A lysine sits on one of the target's helices, offering a positive charge beside a patch of leucine, isoleucine and methionine side chains. The target is an importin N-terminal domain-containing protein, and our binder is a nanobody. Nobody has measured binding here: every structure and every effect comes from computational prediction.

Here is the target: MPVGGYFENMSWFPDEDGIRQTLDLLHNSQSTDTNVQRVVHEKLNELNNVPDFNKYLAFILTNAGSESDSTRSLSGLILKNNLKSHFKRCPPELISYIKDGCLRCISDSSPMIRSIVGILITTIVTSDGIQNWPELLCNF

And here is the starting nanobody: QVQLVETGGGLVQPGGSLRLSCTASGFDVSKYDMTWYRQAPGKQRELVAVIPANGDKSNYTDSVRGRFTISRDNTKNMVYLQMNSLKPEDTAVYYCNVNASSSWGQGTQVTVSS

Predicted structure:
């Protein structure tokens, strides 16, 4: 943490190890090996309520352009599940991070990514109300 | 228990059609995002189509758009993938998935060859 109040408002920044671990989990979730599937299921259950994990999922969906549409889409759908299940427990800064990423990606070049982002937008609006997201209204 | 069983694959000539079925048990297909994936030999599994639970328009990867249609039949608790104008590049094992889960069925083989 930077010393002094000036830098205390810095946004969350992804750690390369956190990105790699999340990507490994997403890739392993697609394994046909039932032992791998079980391990992944247990790990996801542990992580789904952790706010930083959900920021990694959002980062992969919205910023990891070198990753396949399948990996990015899976990340976004898991994030949607976590928001739908636990919206009240999500810190406001997590929700703000996700909203910003969604707005950047409503014009993503991939129609599949745009569709997944749309699912997230609908989930947030249903849970939080469109009045709490004025930036979305400006993009209609 | 959540179970997914894919059927309807087979050998077909280029330009042909197949309809894949996904029989779901342990959950109601109308309440969850349902997806089709495919995996060609030596490649990673890729997302092909999504039908969102929230009623949003279904969507497709670019290589199948206009040729494939995902749908569901709530009375039979089934999801379908209608595949038209099949190409050799569509050869893969096809899997359905529920709600982005890590649970997978055995898949169904589609082979497009002259």
């Amino acid at each position: 943490m930077p010393v002094g109040g000036y830098f205390e408002n810095m946004s969350w920044f992804p750690d390369e190890d956190g990105i790699r671990q999340t990507l490994d989990l997403l890739h392993n979730s697609q394994s046909t090996d039932t032992n791998v599937q079980r391990v992944v299921h247990e790990k996801l259950n542990e992580l789904n309520n952790v706010p930083d994990f959900n920021k990694y999922l959002a980062f992969i969906l919205t910023n990891a352009g070198s990753e396949s549409d399948s990996t990015r889409s899976l990340s976004g759908l898991i994030l949607k599940n976590n928001l739908k299940s636990h919206f009240k427990r999500c810190p406001p800064e997590l929700i703000s991070y996700i909203k910003d990423g969604c707005l950047r990606c409503i014009s993503d070049s991939s129609p599949m990514i745009r569709s997944i982002v749309g699912i997230l937008i609908t989930t947030i609006v249903t849970s939080d109300g469109i009045q709490n997201w004025p930036e979305l209204l400006c993009n209609f | 228990q959540v179970q997914l069983v894919e059927t309807g694959g087979g050998l077909v000539q280029p330009g042909g059609s197949l309809r894949l079925s996904c029989t779901a048990s342990g959950f109601d297909v109308s309440k969850y995002d349902m997806t089709w994936y495919r995996q060609a030999p030596g490649k990673q599994r890729e997302l092909v189509a999504v039908i969102p639970a929230n009623g949003d328009k279904s969507n497709y990867t670019d290589s199948v758009r206009g040729r494939f249609t995902i749908s569901r039949d709530n009375t039979k608790n089934m999801v379908y993938l209608q595949m038209n104008s099949l190409k050799p590049e569509d050869t893969a094992v096809y899997y359905c998935n529920v709600n982005a889960s890590s649970s997978w069925g055995q898949g169904t083989q589609v082979t497009v060859s002259s």

Numbering runs sequentially along each chain, with no antibody scheme. All substitutions are in the nanobody, and each design is compared with the baseline, the best design so far.

We begin in CDR3, with serine 101 to proline and serine 102 to threonine. The predicted effect is strongly positive. Ser101 had no steady partner, whereas the proline rests against the target's Asn45. Position 102 leaves target Ser29 and makes a backbone hydrogen bond to His41. Elsewhere, the nanobody's Lys31 gains a backbone hydrogen bond to target Lys84. Proline may stiffen the loop in a useful shape, though we cannot divide the credit. Both substitutions enter the baseline.

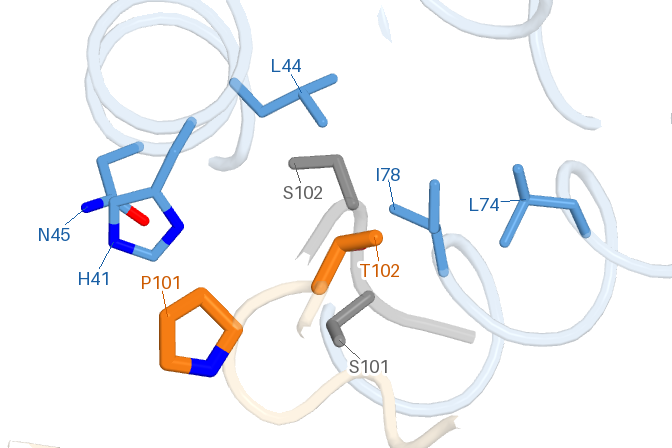
Serine 101 to proline and serine 102 to threonine near target His41 and Asn45, with the old binder laid onto the new pose; old side chains are gray, new ones orange and target residues blue. Each close-up shows one of several predicted models, with close polar atoms joined by dashes; the discussion ignores those that don't recur across predictions.

In CDR2 we try asparagine 59 to glutamine, which is predicted to be neutral. The longer amide keeps its contact with target Ser115 and also reaches Met112, but the extra reach brings no clear advantage. The baseline stays.

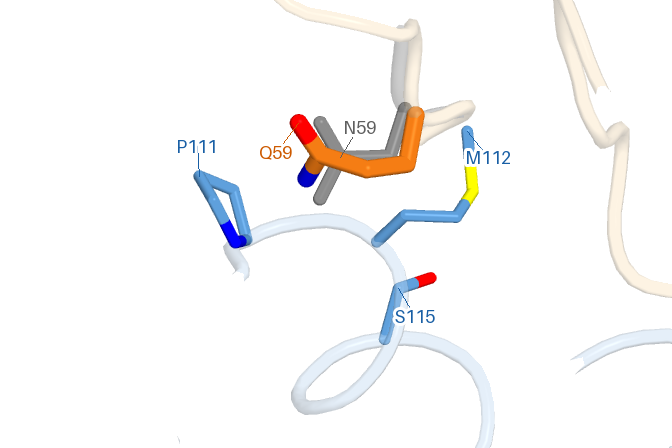
Asparagine 59 to glutamine, beside target Pro111, Met112 and Ser115.

Now take proline 52 to leucine in CDR2, with alanine 100 to isoleucine in CDR3. This design ranks far lower. Leucine touches target Ile119 just as proline did, and isoleucine finds no stable partner where alanine grazed target Asn81. The added bulk buys no new packing at either position, and the bond to target Lys84 disappears.

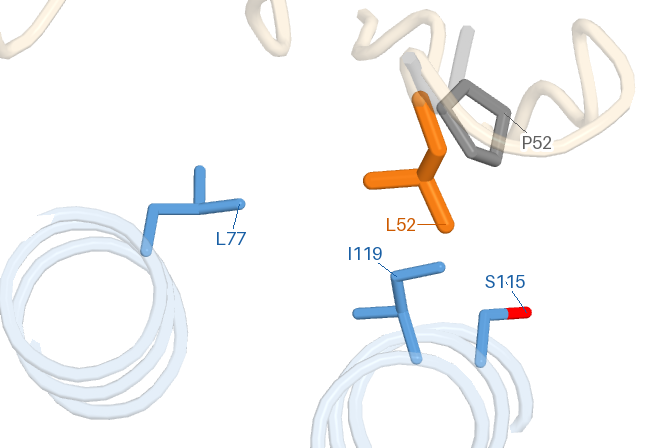
Proline 52 to leucine, facing target Leu77, Ser115 and Ile119.

Glycine 55 to proline in CDR2 comes with proline 101 back to serine, and the pair is expected to hurt badly. Position 55, previously unengaged, now meets target Ile119 and Thr122. But position 101 gives up target Asn45 and only brushes Ser29, and the Lys84 bond is lost again. Either a stiffer CDR2 or a looser CDR3 could be responsible.

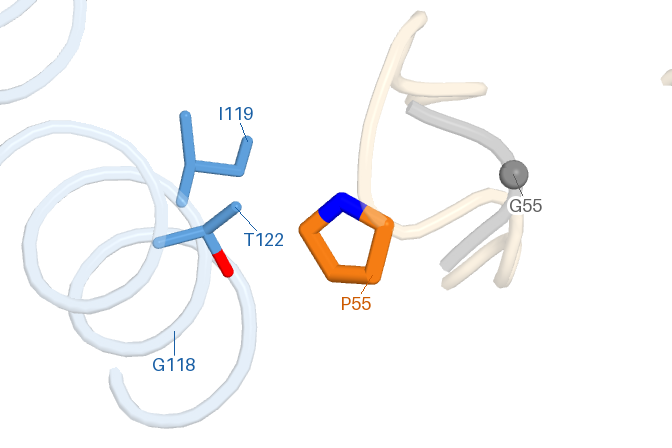
Glycine 55 to proline near target Ile119 and Thr122, with the old binder laid onto the new pose.

What about proline 52 to phenylalanine, alone? It is predicted to be beneficial. Where proline reached only Ile119 on the target, the ring lies against Leu77, Ser115, Ile116 and Ile119. A broad aromatic face seems to cover this largely hydrophobic patch in a way that neither proline nor leucine does. Phe52 joins the baseline.

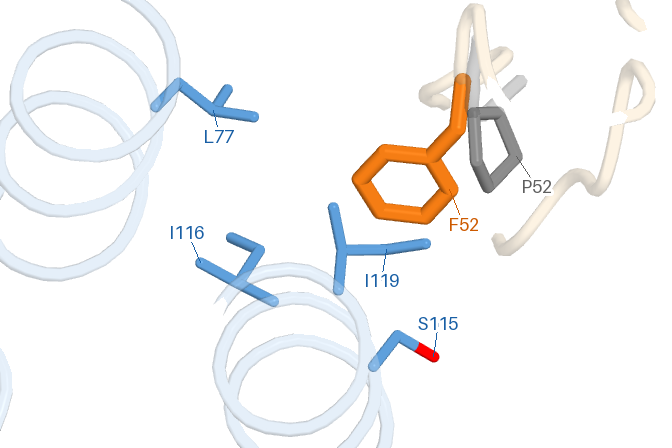
Proline 52 to phenylalanine, among target Leu77, Ser115, Ile116 and Ile119.

Next come tyrosine 32 to phenylalanine in CDR1 and asparagine 59 to valine. The predicted effect is strongly negative. Without its hydroxyl, residue 32 no longer rests on target Asn81. Valine still touches target Met112 and Ser115, but lacks asparagine's hydrogen bonds to Ser115 and the Pro111 backbone. Both substitutions strip away polar groups, and either loss may matter.

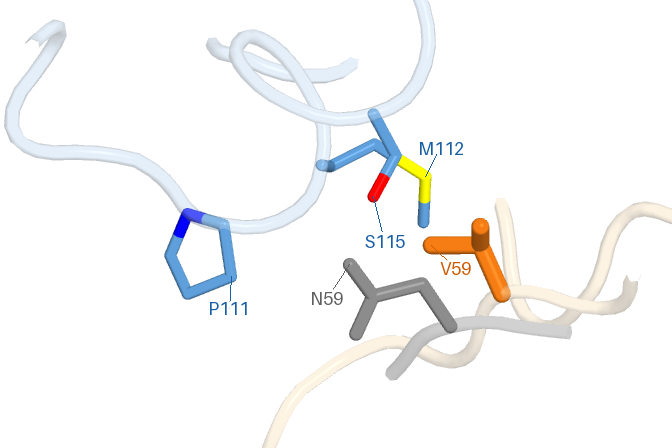
Asparagine 59 to valine, beside target Pro111, Met112 and Ser115.

We then combine threonine 35 to serine in CDR1 with asparagine 59 to glutamine. The design ranks higher, and both are carried forward. Serine, like threonine, only grazes target Leu77. Glutamine trades the hydrogen bond to the target's Pro111 backbone for packing against that residue, and keeps the bond to Ser115. Remember that glutamine was neutral on an earlier baseline; these contacts do not clearly explain the gain.

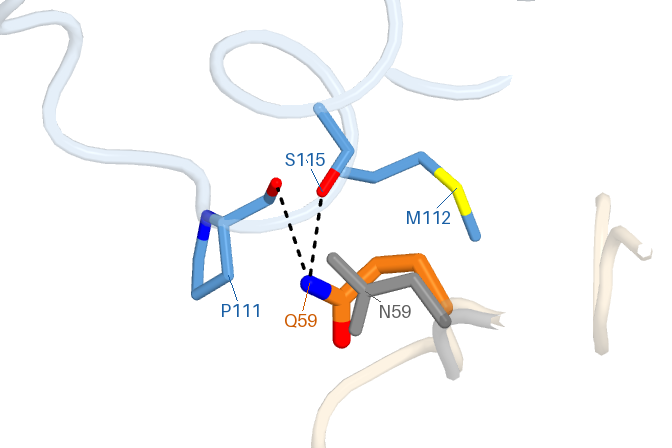
Asparagine 59 to glutamine, with target Pro111, Met112 and Ser115 alongside.

Aspartate 33 to asparagine in CDR1, together with glutamine 59 to methionine, is predicted to be highly deleterious. The nanobody can no longer be placed reliably, so we can reason only from what is removed. Aspartate formed a salt bridge with target Lys80, our opening lysine, and glutamine a hydrogen bond with target Ser115. Asparagine lacks the charge, and methionine the amide.

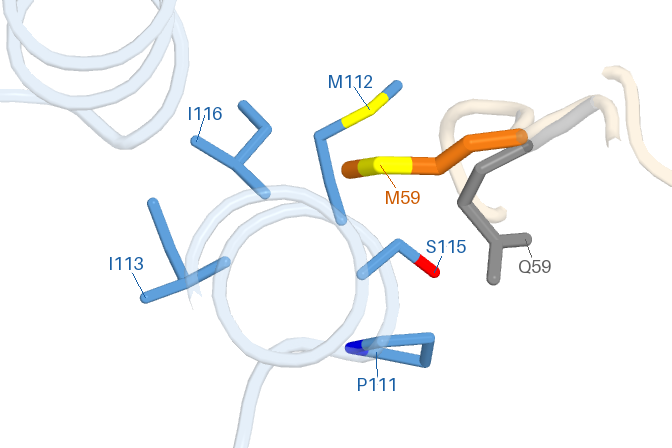
Glutamine 59 to methionine, laid onto the earlier pose near target Pro111, Met112 and Ser115.

With aspartate 33 to lysine and serine 35 to methionine, the design ranks much lower, and no dependable arrangement of the complex emerges. In the baseline geometry, the new lysine would face the like charge of target Lys80, while methionine might crowd Leu77.

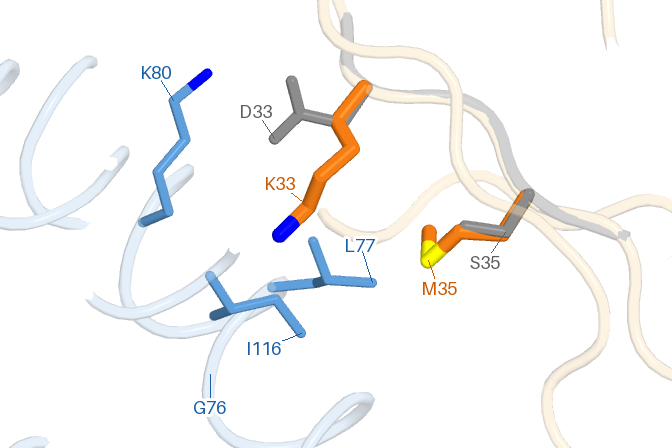
Aspartate 33 to lysine and serine 35 to methionine, laid onto the earlier pose near target Leu77 and Lys80.

Consider aspartate 33 to phenylalanine with phenylalanine 52 to tryptophan. These are expected to hurt severely, and they leave the binding mode uncertain. Phenylalanine cannot form the salt bridge to target Lys80, and tryptophan may be too large for the patch around Ile116, but the two effects cannot be separated.

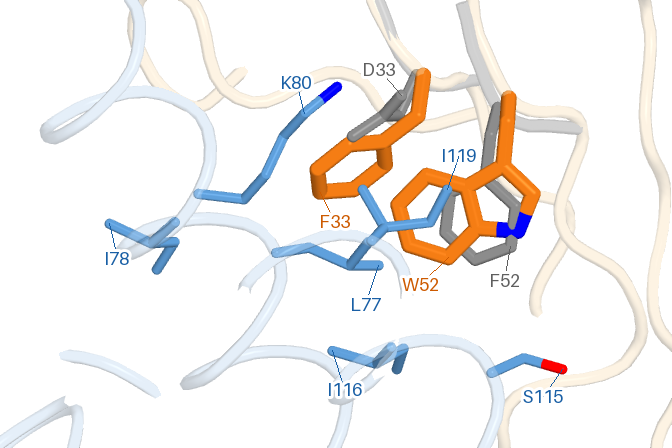
Aspartate 33 to phenylalanine and phenylalanine 52 to tryptophan, laid onto the earlier pose near target Leu77, Lys80, Ile116 and Ile119.

For glutamine 59 to phenylalanine, paired with asparagine 97 to tyrosine in CDR3, the predicted effect is large and negative. Tyrosine packs against target Leu74 and Leu77, where asparagine hardly reached Leu74. The ring at 59 keeps glutamine's neighbors but loses the hydrogen bond to target Ser115, and the nanobody's framework Leu47 lets go of target Ser70 and Met112. The new packing apparently fails to repay those losses.

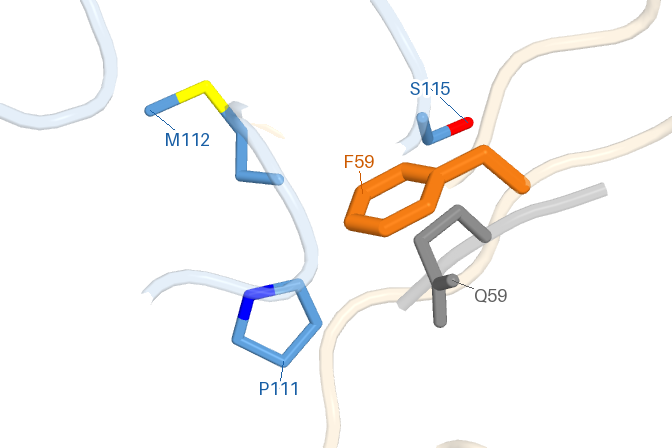
Glutamine 59 to phenylalanine, beside target Pro111, Met112 and Ser115.

Serine 35 to arginine, with serine 103 to isoleucine in CDR3, ranks far below the baseline. The two serines only skimmed the target, at Leu77 and His41 respectively, and their replacements yield no trustworthy pose. Perhaps a long, charged arginine has no room beside that leucine, although the isoleucine may contribute too.

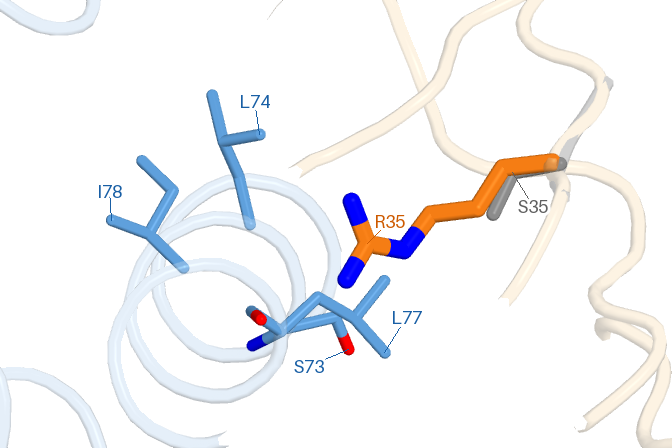
Serine 35 to arginine, laid onto the earlier pose near target Ser73, Leu74, Leu77 and Ile78.

Now we make serine 35 to phenylalanine and glutamine 59 to leucine. The combination is predicted to be strongly deleterious, again with the nanobody's placement unresolved. Leucine cannot replace glutamine's hydrogen bond to target Ser115, and a ring at 35 may be too bulky next to target Leu77.

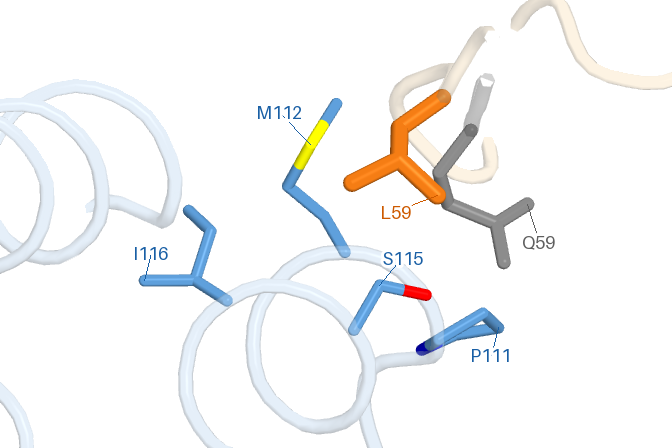
Glutamine 59 to leucine, laid onto the earlier pose near target Pro111, Met112 and Ser115.

Here is aspartate 33 to leucine by itself. It is expected to hurt greatly, and this single substitution is enough to leave the complex without a reliable pose. Aspartate lay against target Leu77 and Lys80 while pairing with the lysine's charge. Leucine has a similar branched shape but no charge, which suggests that the salt bridge is what counts. Every other replacement at 33 fits that reading.

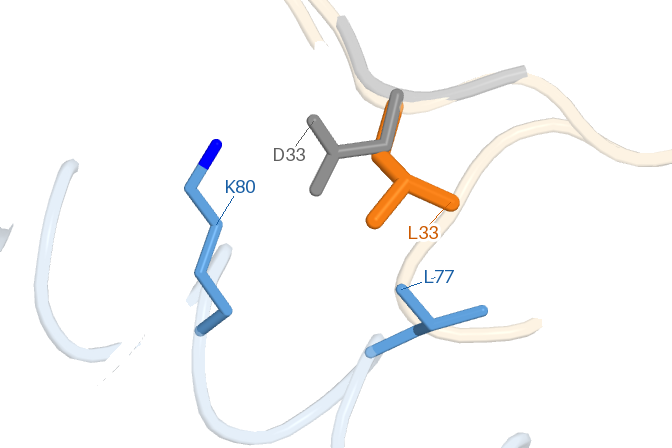
Aspartate 33 to leucine, laid onto the earlier pose beside target Leu77 and Lys80.

Take glutamine 59 back to asparagine, with proline 101 to glycine. The predicted effect is sharply negative. Asparagine recovers its bond to the target's Pro111 backbone, and glycine replaces proline's packing, now against target His41, with a backbone hydrogen bond. Nearby, the nanobody's Asn99 loses its contacts with target Ile78 and Asn81. Since asparagine served in earlier baselines, a more flexible CDR3 is the likelier cause, though it is not tested alone.

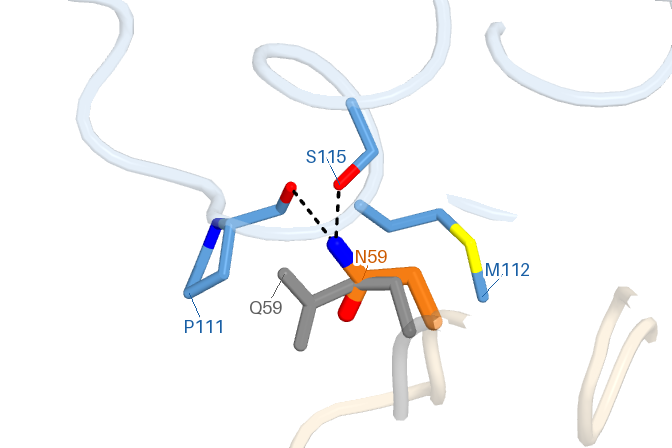
Glutamine 59 to asparagine, beside target Pro111, Met112 and Ser115.

The best design overall therefore carries threonine 35 to serine, proline 52 to phenylalanine, asparagine 59 to glutamine, serine 101 to proline and serine 102 to threonine. It ranks far above the start, and its interface is predicted with confidence.

Here is its sequence: QVQLVETGGGLVQPGGSLRLSCTASGFDVSKYDMSWYRQAPGKQRELVAVIFANGDKSQYTDSVRGRFTISRDNTKNMVYLQMNSLKPEDTAVYYCNVNAPTSWGQGTQVTVSS

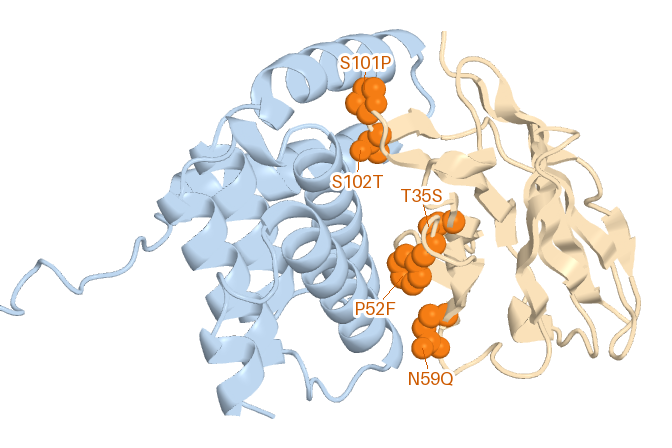
The whole final complex, with the target pale blue, the binder pale orange and the side chains that differ from the start as orange spheres.

So what does this target want from a binder? The predictions most clearly favor aspartate at 33, opposite target Lys80, and phenylalanine at 52, over target Leu77, Ile116 and Ile119. On evidence mostly from paired substitutions, they also favor a small side chain at 35, an amide at 59 that can hydrogen bond to target Ser115, and proline at 101 followed by threonine, near target His41. The nanobody's framework Arg45, Leu47 and Trp104 support the modelled interface around target Ser29, Gln30 and Ser70. The predictions argue against removing the charge at 33, adding bulk at 35, making 59 hydrophobic or loosening CDR3, even when new contacts appear in return.